# A nanobody against the strand and helices of PqqD

An exposed β-strand offers a binder backbone hydrogen bonds, while a hydrophobic pocket asks for side chains of suitable shape. This site on bacterial coenzyme PQQ synthesis protein D (PqqD) presented both, bordered by charged residues, and a single nanobody loop had to suit them together. All structures and changes in binding described here came from computation, not measurement.

Target sequence: MFPTEYHMTRVYRQGENIVSRNVAGESLLVPIRGHVADMQKIFALDPVGEFIWNHLDGKLSLNDVLDELLETFPVDRDLAGKDLTEFIDELFQASLIEEVT

Starting nanobody: EVQLLESGGGLVQPGGSLRLSCAASGRTEILDALAWFRQAPGKERELVSEITRDGSINYADSVKGRFTISRDNSKNTLYLQMNSLKPEDTAVYYCNAGEPLVFMAIGYWGQGTLVTVSS

Predicted structure:
Amino acid sequence: MFPTEYHMTRVYRQGENIVSRNVAGESLLVPIRGHVADMQKIFALDPVGEFIWNHLDGKLSLNDVLDELLETFPVDRDLAGKDLTEFIDELFQASLIEEVT
Amino acid sequence: EVQLLESGGGLVQPGGSLRLSCAASGRTEILDALAWFRQAPGKERELVSEITRDGSINYADSVKGRFTISRDNSKNTLYLQMNSLKPEDTAVYYCNAGEPLVFMAIGYWGQGTLVTVSS
């Protein structure tokens, strides 16, 4: 049961310990470790990733983000839902986002 | 976690040779593209050579015939053999590896090793 409806009701926000930059139309996320940017691991978001990233505002649930994604990109709901949760899990494991409880 | 560590840089006279090494540690099985970049003072970081996901090897025009990229999967190490070195090759050399993910990619970078080619 992945993704589950319980998982999709969760709310996330962009973490505070990152530097975000747009370079040549590409969004780059650089983690900050102890007040110093970690230049050895850089996350490059594609356009869909950037769209999702900009909707992680601490208010929208993953269901809300998925609805916005489907209104913007012509993708299948089941595939988009799976990809969204996988993307969110990777961002969370990298401490780039936080869950709002 | 993946970490890349370059070594083998140093001071060498024009016409000399150096071999750079990049040791990879951690979850190295997830890496699918390997490259050497360099950055000379005041210039942008540039691609020197790469082994693409399909195993193809590419070189920047400025180094073709002089540099050879290779890897040893048993040691998780990427190499750059640099022959016929020129002052223009002076730069910090960086190892780079990519991990593709959904809606993003992770670029792993080493800290760099300095190569100085001077009379």

Residues are numbered sequentially along each chain, not by an antibody convention. In the starting model, the binder's third complementarity-determining region (CDR3) ran alongside the target strand K41–L45. Binder F103, A105, G107 and framework residue W109 formed backbone hydrogen bonds with target D46, A44, I42 and Q40, respectively. The side chain of F103 sat in a pocket lined by target helix residues V48, G49, I52, D83 and F87.

Each variant was built from and compared with the reference, meaning the best design up to that point. Substitutions always refer to the binder.

## The pocket between the helices

When L101K+M104T+Y108F was introduced into the starting design, predicted binding declined sharply. In the reference, M104 lay against target F43, L45, F87, E90 and L91, while L101 touched target E90 and Y108 touched target K41. The variant could not be placed reliably. Threonine may have been too short and polar for the largely hydrophobic surface under M104, but its effect could not be separated from the others.

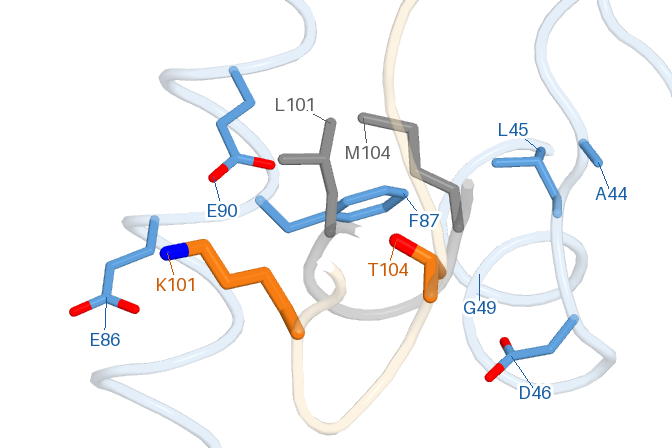
M104T and L101K near target L45, F87 and E90, with old side chains in gray, new ones in orange and target residues in blue. The close-ups each come from a single predicted structure, whose polar contacts are dashed; a bond that most other predictions lack is treated as absent in the text.

The computed verdict on F103Y+G107E+Y108D was a large loss. It added a hydroxyl to the ring in the pocket and put acidic side chains at positions that had met target I42 and K41. No dependable complex emerged. Burying a hydroxyl without a partner is generally costly, which offered one possible explanation.

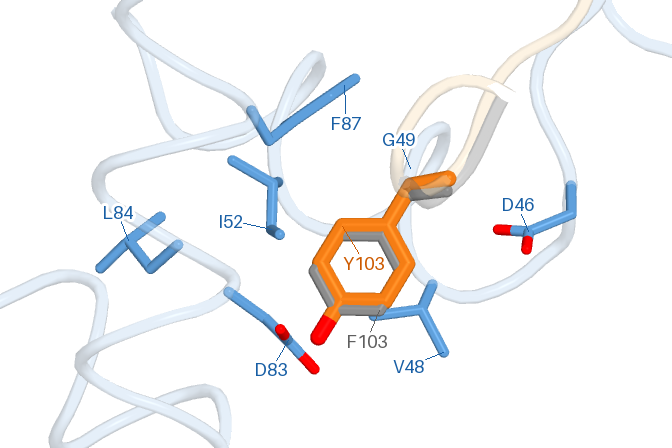
F103Y among target V48, G49, I52, D83 and F87.

The predicted affinity of F103M+M104V+I106T came out far behind that of the reference. The original residues had covered a continuous surface from the pocket to target F43 and K41. The new contacts were uncertain, but altering shape and polarity across that whole surface plausibly spoiled the fit.

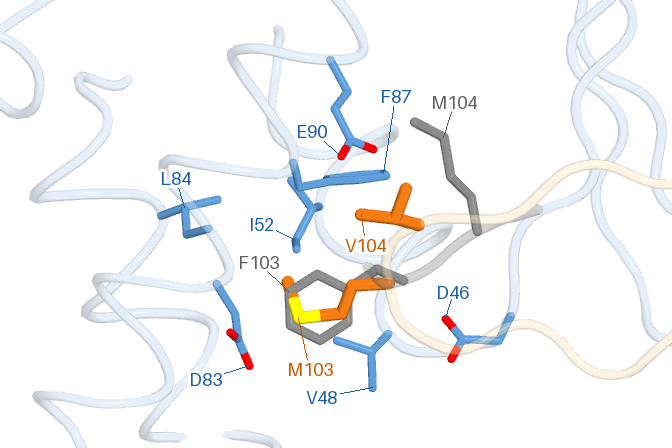
F103M and M104V near target V48, I52, F87 and E90.

Taken as a set, V102I+F103L+Y108F appeared to disfavor modelled binding strongly. V102 had rested on target D83 and E86, F103 in the pocket and Y108 on target K41. All the replacements were chemically conservative, yet the variant had no well-defined binding position, so contacts could not explain the loss.

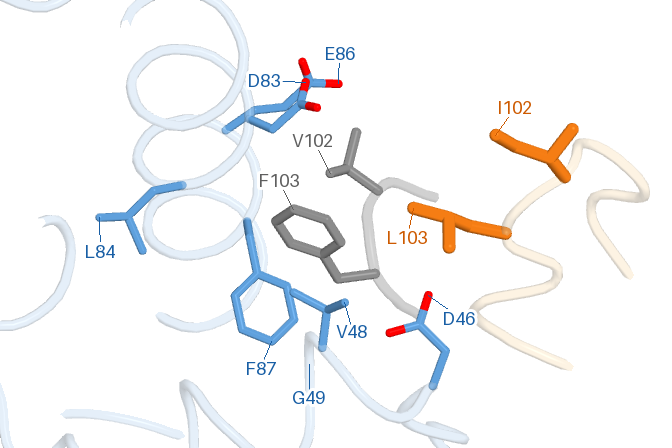
F103L and V102I, laid onto the earlier design's pose, near target V48, D83, E86 and F87.

## The edge of the strand and its neighbors

A105D+I106L+Y108P was predicted to be strongly destabilizing for binding. A105 had paired with the backbone of target A44, and I106 and Y108 had flanked target K41. The model gave no trustworthy arrangement for the variant. Aspartate and proline are both poor strand formers, so the loop may have lost its extended shape.

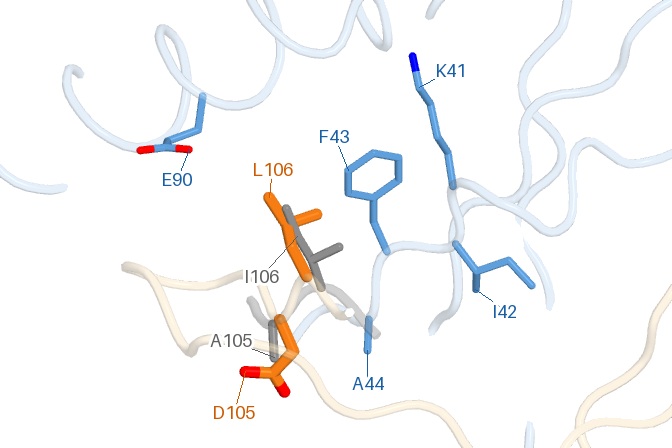
A105D and I106L beside target K41, I42, F43 and A44.

With F103Q+I106T+Y108F in place, predicted binding fell steeply. Glutamine brought an amide to the position that had occupied the pocket, and threonine brought a hydroxyl to the one covering target K41 and F43. The cost of stripping water from these groups may have contributed, although the new contacts remained unresolved.

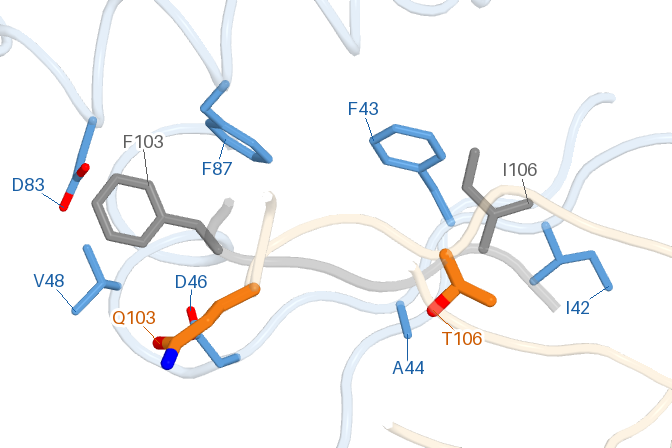
F103Q and I106T near target F43, D46, V48 and F87.

For I106P+G107S, the computed result was a large loss. P106 still touched target F43 but gave up isoleucine's contact with K41. S107 kept the backbone hydrogen bond to target I42, and F103 gained a contact with target D46. Since the pairing survived, reduced packing or strain from the proline ring seemed likelier causes.

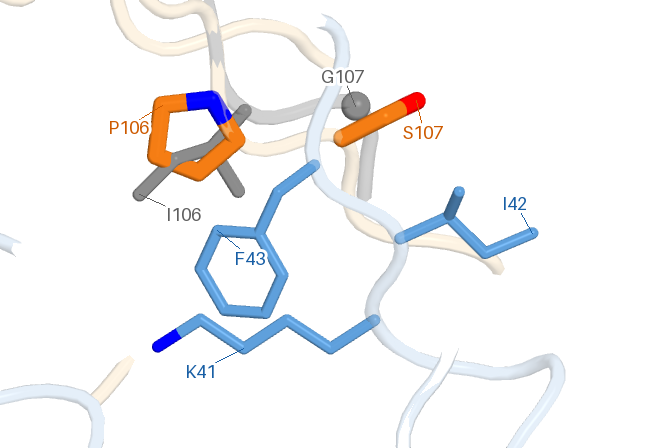
I106P and G107S beside target K41, I42 and F43.

In predicted affinity, F103W+A105P+G107K trailed the reference by a wide margin, and no reliable complex was obtained. Tryptophan may have been too bulky for the pocket. Positions 105 and 107 had paired with target A44 and I42, and proline at 105 removed a backbone NH of the kind such pairing uses.

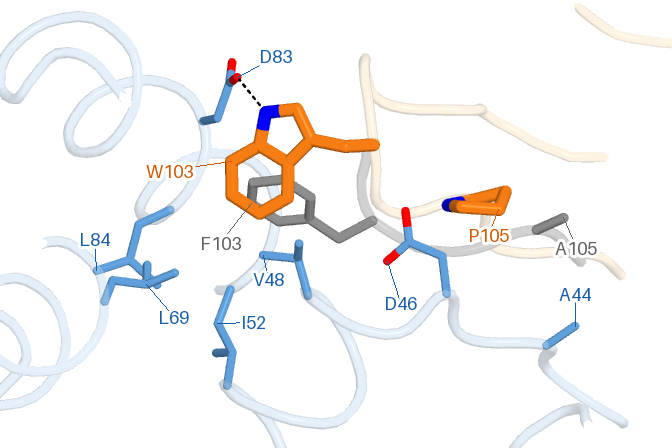
F103W and A105P near target A44, D46, V48, I52 and D83.

## The acidic helix face and the strand surface

As a pair, L101K+I106Q appeared to weaken modelled binding. K101 kept leucine's contact with target E90 and added a salt bridge to it. However, Q106 touched only target F43, and both it and Y108 lost contact with target K41. An exposed salt bridge competes with water and often contributes little, so it may not have repaid the lost packing.

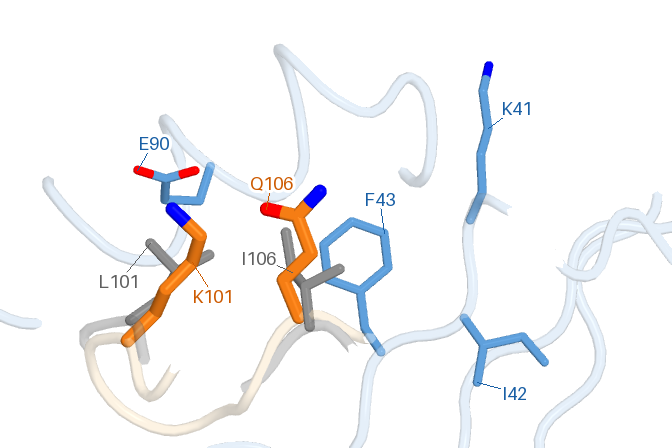
I106Q and L101K near target K41, F43 and E90.

V102T+I106V was predicted to be roughly neutral for binding and was not retained. T102 kept valine's contacts with target D83 and E86, reached F87, and formed hydrogen bonds with E86 and E90. V106 preserved the contacts with target K41 and F43. The new bonds may merely have replaced bonds to water, or the two substitutions may have offset each other.

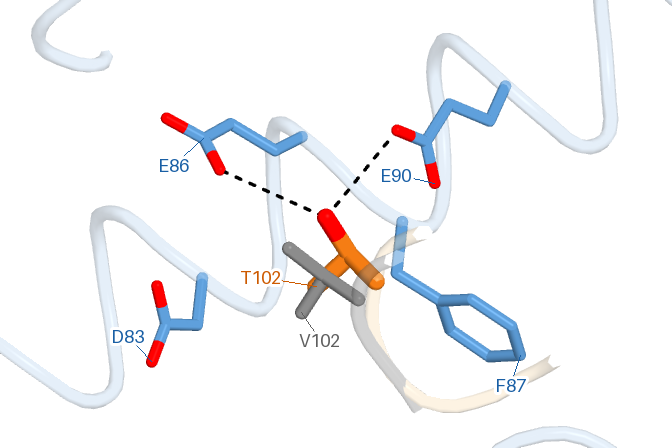
V102T beside target D83, E86, F87 and E90.

When V102P+F103Y+I106M was introduced, predicted binding dropped greatly. Proline constrained the backbone where valine had met target D83 and E86, tyrosine again added a hydroxyl at the pocket position, and methionine replaced a branched side chain over target K41 and F43. Without a credible model of the complex, the loss could not be assigned.

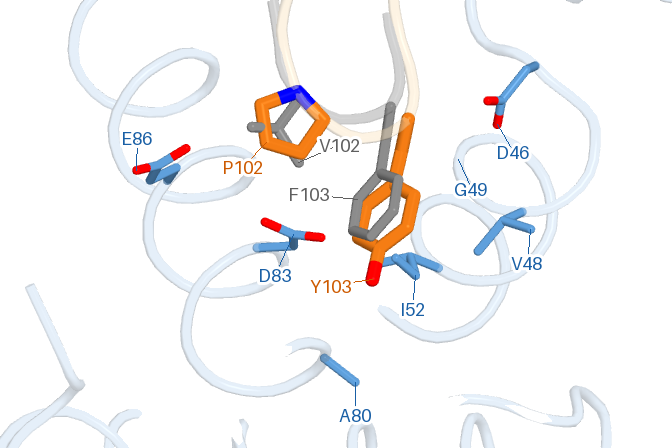
F103Y and V102P near target V48, I52, D83 and E86.

The computed verdict on I106T+G107R was a loss. T106 still touched target K41 and F43, while R107 kept its backbone bond to target I42 and gained a salt bridge with target E26. The contacts alone did not explain the decline, though both side chains may have been too polar for this strand surface.

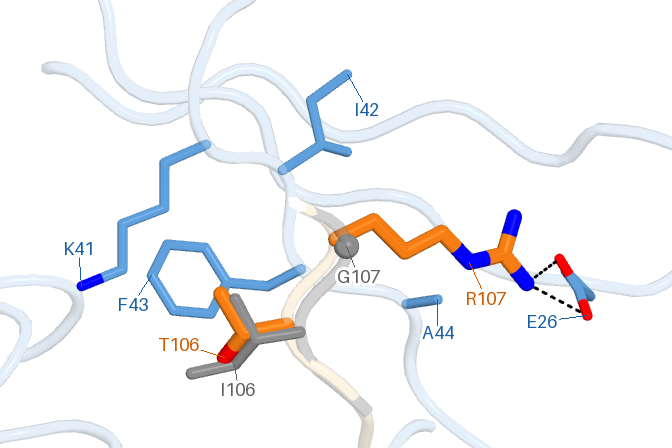
G107R and I106T near target E26, K41, I42 and F43.

The predicted affinity of R53K+V102T+G107L came out ahead, and this variant became the reference. Glycine at 107 had offered only a backbone bond to target I42; leucine kept that bond and laid its side chain over target I42 and A44. T102 stayed against target D83, exchanged packing on E86 for F87, and hydrogen-bonded to E90. F103 also gained contact with target D46, while position 53 in CDR2 made no persistent contact before or after. Because V102T had earlier been part of a neutral pair, the added nonpolar packing at 107 was an attractive explanation, but no variant isolated it.

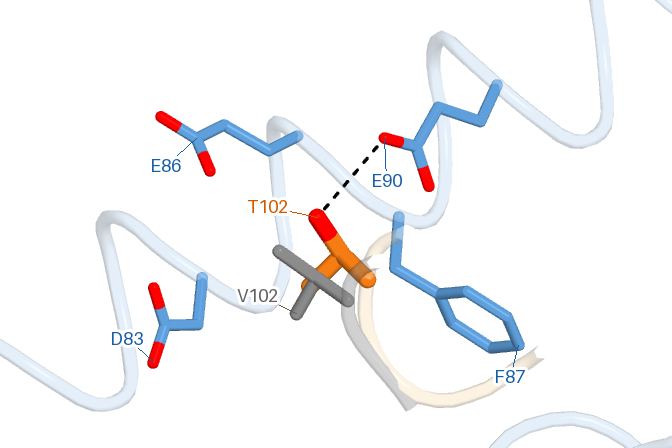
V102T against the helix bearing target D83, E86, F87 and E90.

Taken together, S56I+A105T+I106V appeared to favor modelled binding, and all three were carried into the new reference. T105 kept the backbone bond to target A44, V106 kept the contacts with target K41 and F43, and position 56 in CDR2 had no lasting contact in either form. The gain was therefore not evident from the contacts. Threonine's preference for extended conformations may have helped hold the strand in shape.

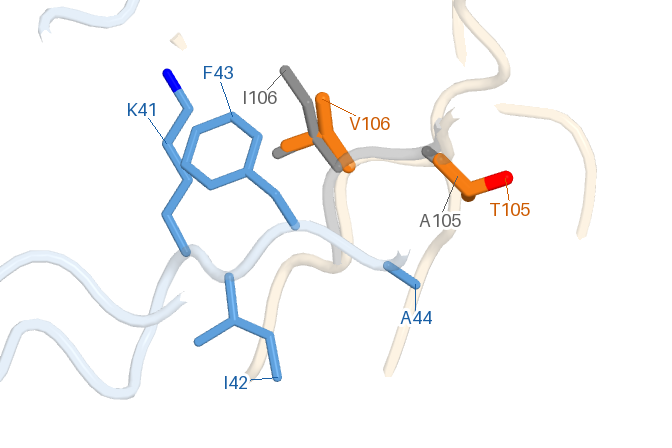
I106V and A105T beside target K41, I42, F43 and A44.

## The pocket and the edges of the site

F103N+T105V+L107F was predicted to destabilize binding. N103 kept the backbone bond to target D46 and added another hydrogen bond to it, but lost the ring's contacts with target G49, I52 and D83. V105 paired with target A44 as before. F107 retained its backbone bond and touched target A44, yet no longer lay against I42. An amide at the pocket mouth or a poorer fit at 107 could each have contributed.

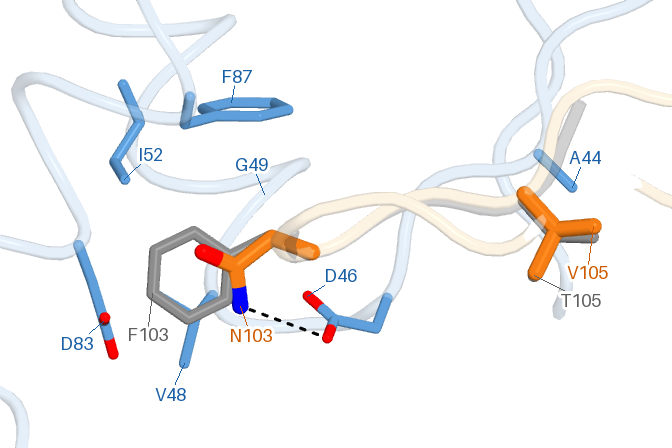
F103N and T105V near target A44, D46, V48 and F87.

When L101M+V106Q+Y108H was introduced into the reference, predicted binding declined. M101 reached target F43 as well as E90, and Q106 bonded to the backbone of target Q40, but neither Q106 nor H108 held onto target K41. The backbone pairing of W109 with target Q40 gave way to a different hydrogen bond, L107 left target A44, and T102 lost a bond to target E86 present in this reference. As with the earlier glutamine at 106, the packing around K41 seemed to have loosened.

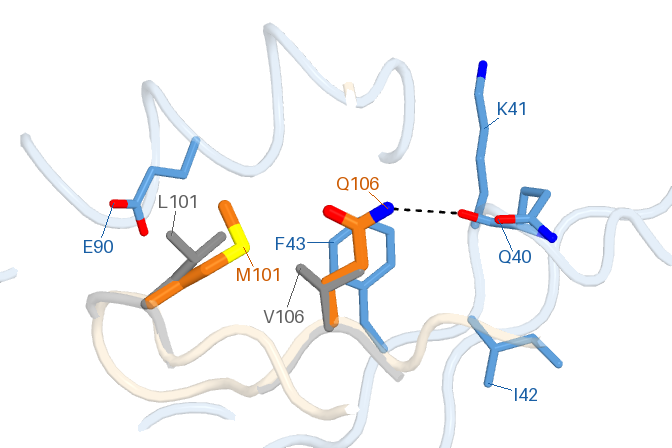
V106Q and L101M near target Q40, K41, F43 and E90.

For G98K+L101F, the computed result was a gain, and the pair was carried forward. F101 rested on target E90 as leucine had, position 98 made no persistent contact with either side chain, and T102 lost its hydrogen bond to target E86. No new contact at either position accounted for the improvement. The ring may have covered the glutamate's aliphatic stem more fully, or lysine may have influenced the loop's shape or charge.

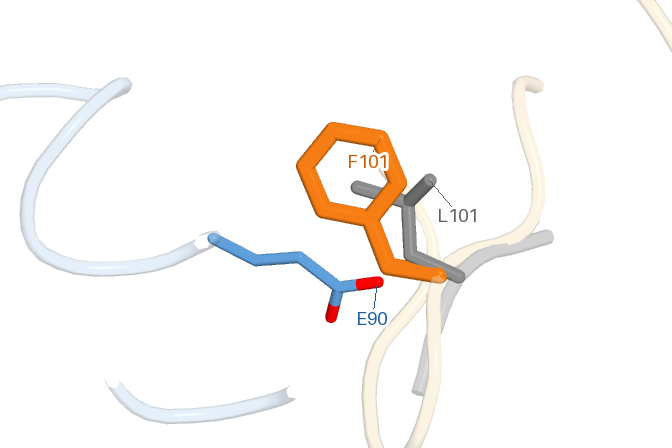
L101F beside target E90.

The predicted affinity of F101R+F103M+V106A fell behind that of the new reference. R101 still touched target E90 but brought a positive charge close to target K41. M103 stayed in the pocket without packing against target D46 or G49. A106 and binder E1 both lost their packing against target K41, while T102 gained a contact with target E86. Repulsion and thinner packing around the lysine were plausible causes.

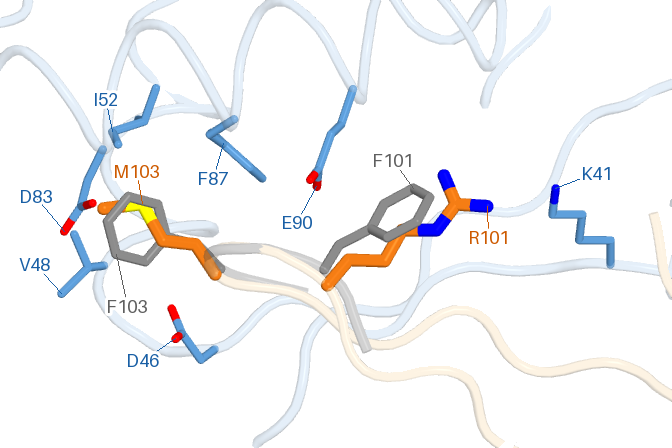
F103M and F101R near target K41, V48, I52, F87 and E90.

As a group, F101L+T102V+F103G appeared roughly neutral for modelled binding, and the reference stood. L101 still touched target E90, while V102 returned to target D83 and E86 and gave up the hydrogen bonds to E90. G103 kept the backbone bond to target D46 but lost all packing in the pocket. The contacts did not explain why so much could be removed at so little cost. In this background the ring was apparently dispensable, a caution against blaming earlier losses on position 103 alone.

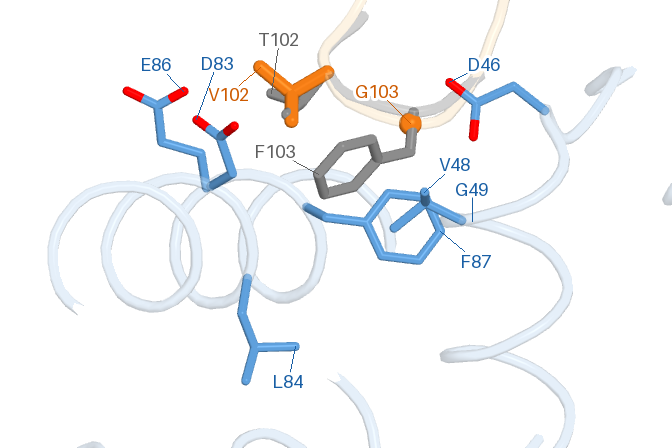
F103G and T102V near target D46, V48, D83, E86 and F87.

## The interface as a whole

The best design carried R53K+S56I+G98K+L101F+V102T+A105T+I106V+G107L. It was predicted to bind far better than the starting nanobody, and its interface was modelled with confidence. The framework also took part, with binder E1 forming a salt bridge to target K41 and W109 lying against target Q40 and I42.

Final nanobody: EVQLLESGGGLVQPGGSLRLSCAASGRTEILDALAWFRQAPGKERELVSEITKDGIINYADSVKGRFTISRDNSKNTLYLQMNSLKPEDTAVYYCNAKEPFTFMTVLYWGQGTLVTVSS

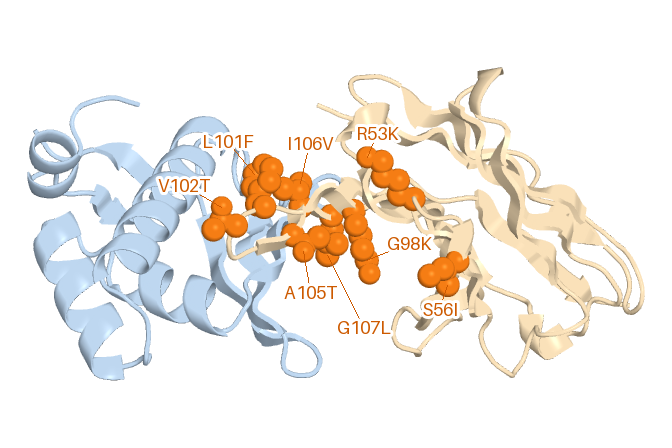
The final complex, with the target in pale blue, the binder in pale orange and side chains that differ from the start as orange spheres.

The predictions favored an extended binder segment whose backbone at 103, 105, 107 and 109 paired with target D46, A44, I42 and Q40. Along it, they favored a small residue such as threonine at 105, valine or isoleucine at 106, leucine at 107 over target I42 and A44, and tyrosine at 108 against target K41. Toward the helices, the preferred combination was phenylalanine at 101, threonine at 102 bonded to target E90, and methionine at 104 on the hydrophobic surface. Phenylalanine at 103 fitted the pocket, and every variant with another side chain there fared worse, although one with glycine held even.

Because substitutions always came in groups, these preferences remained inferences. With that limit, the predictions argued against proline in the contacting segment, charged residues along the paired strand, bulkier or polar groups in the pocket, and loss of packing around target K41. New salt bridges did not rescue variants that also made position 106 more polar.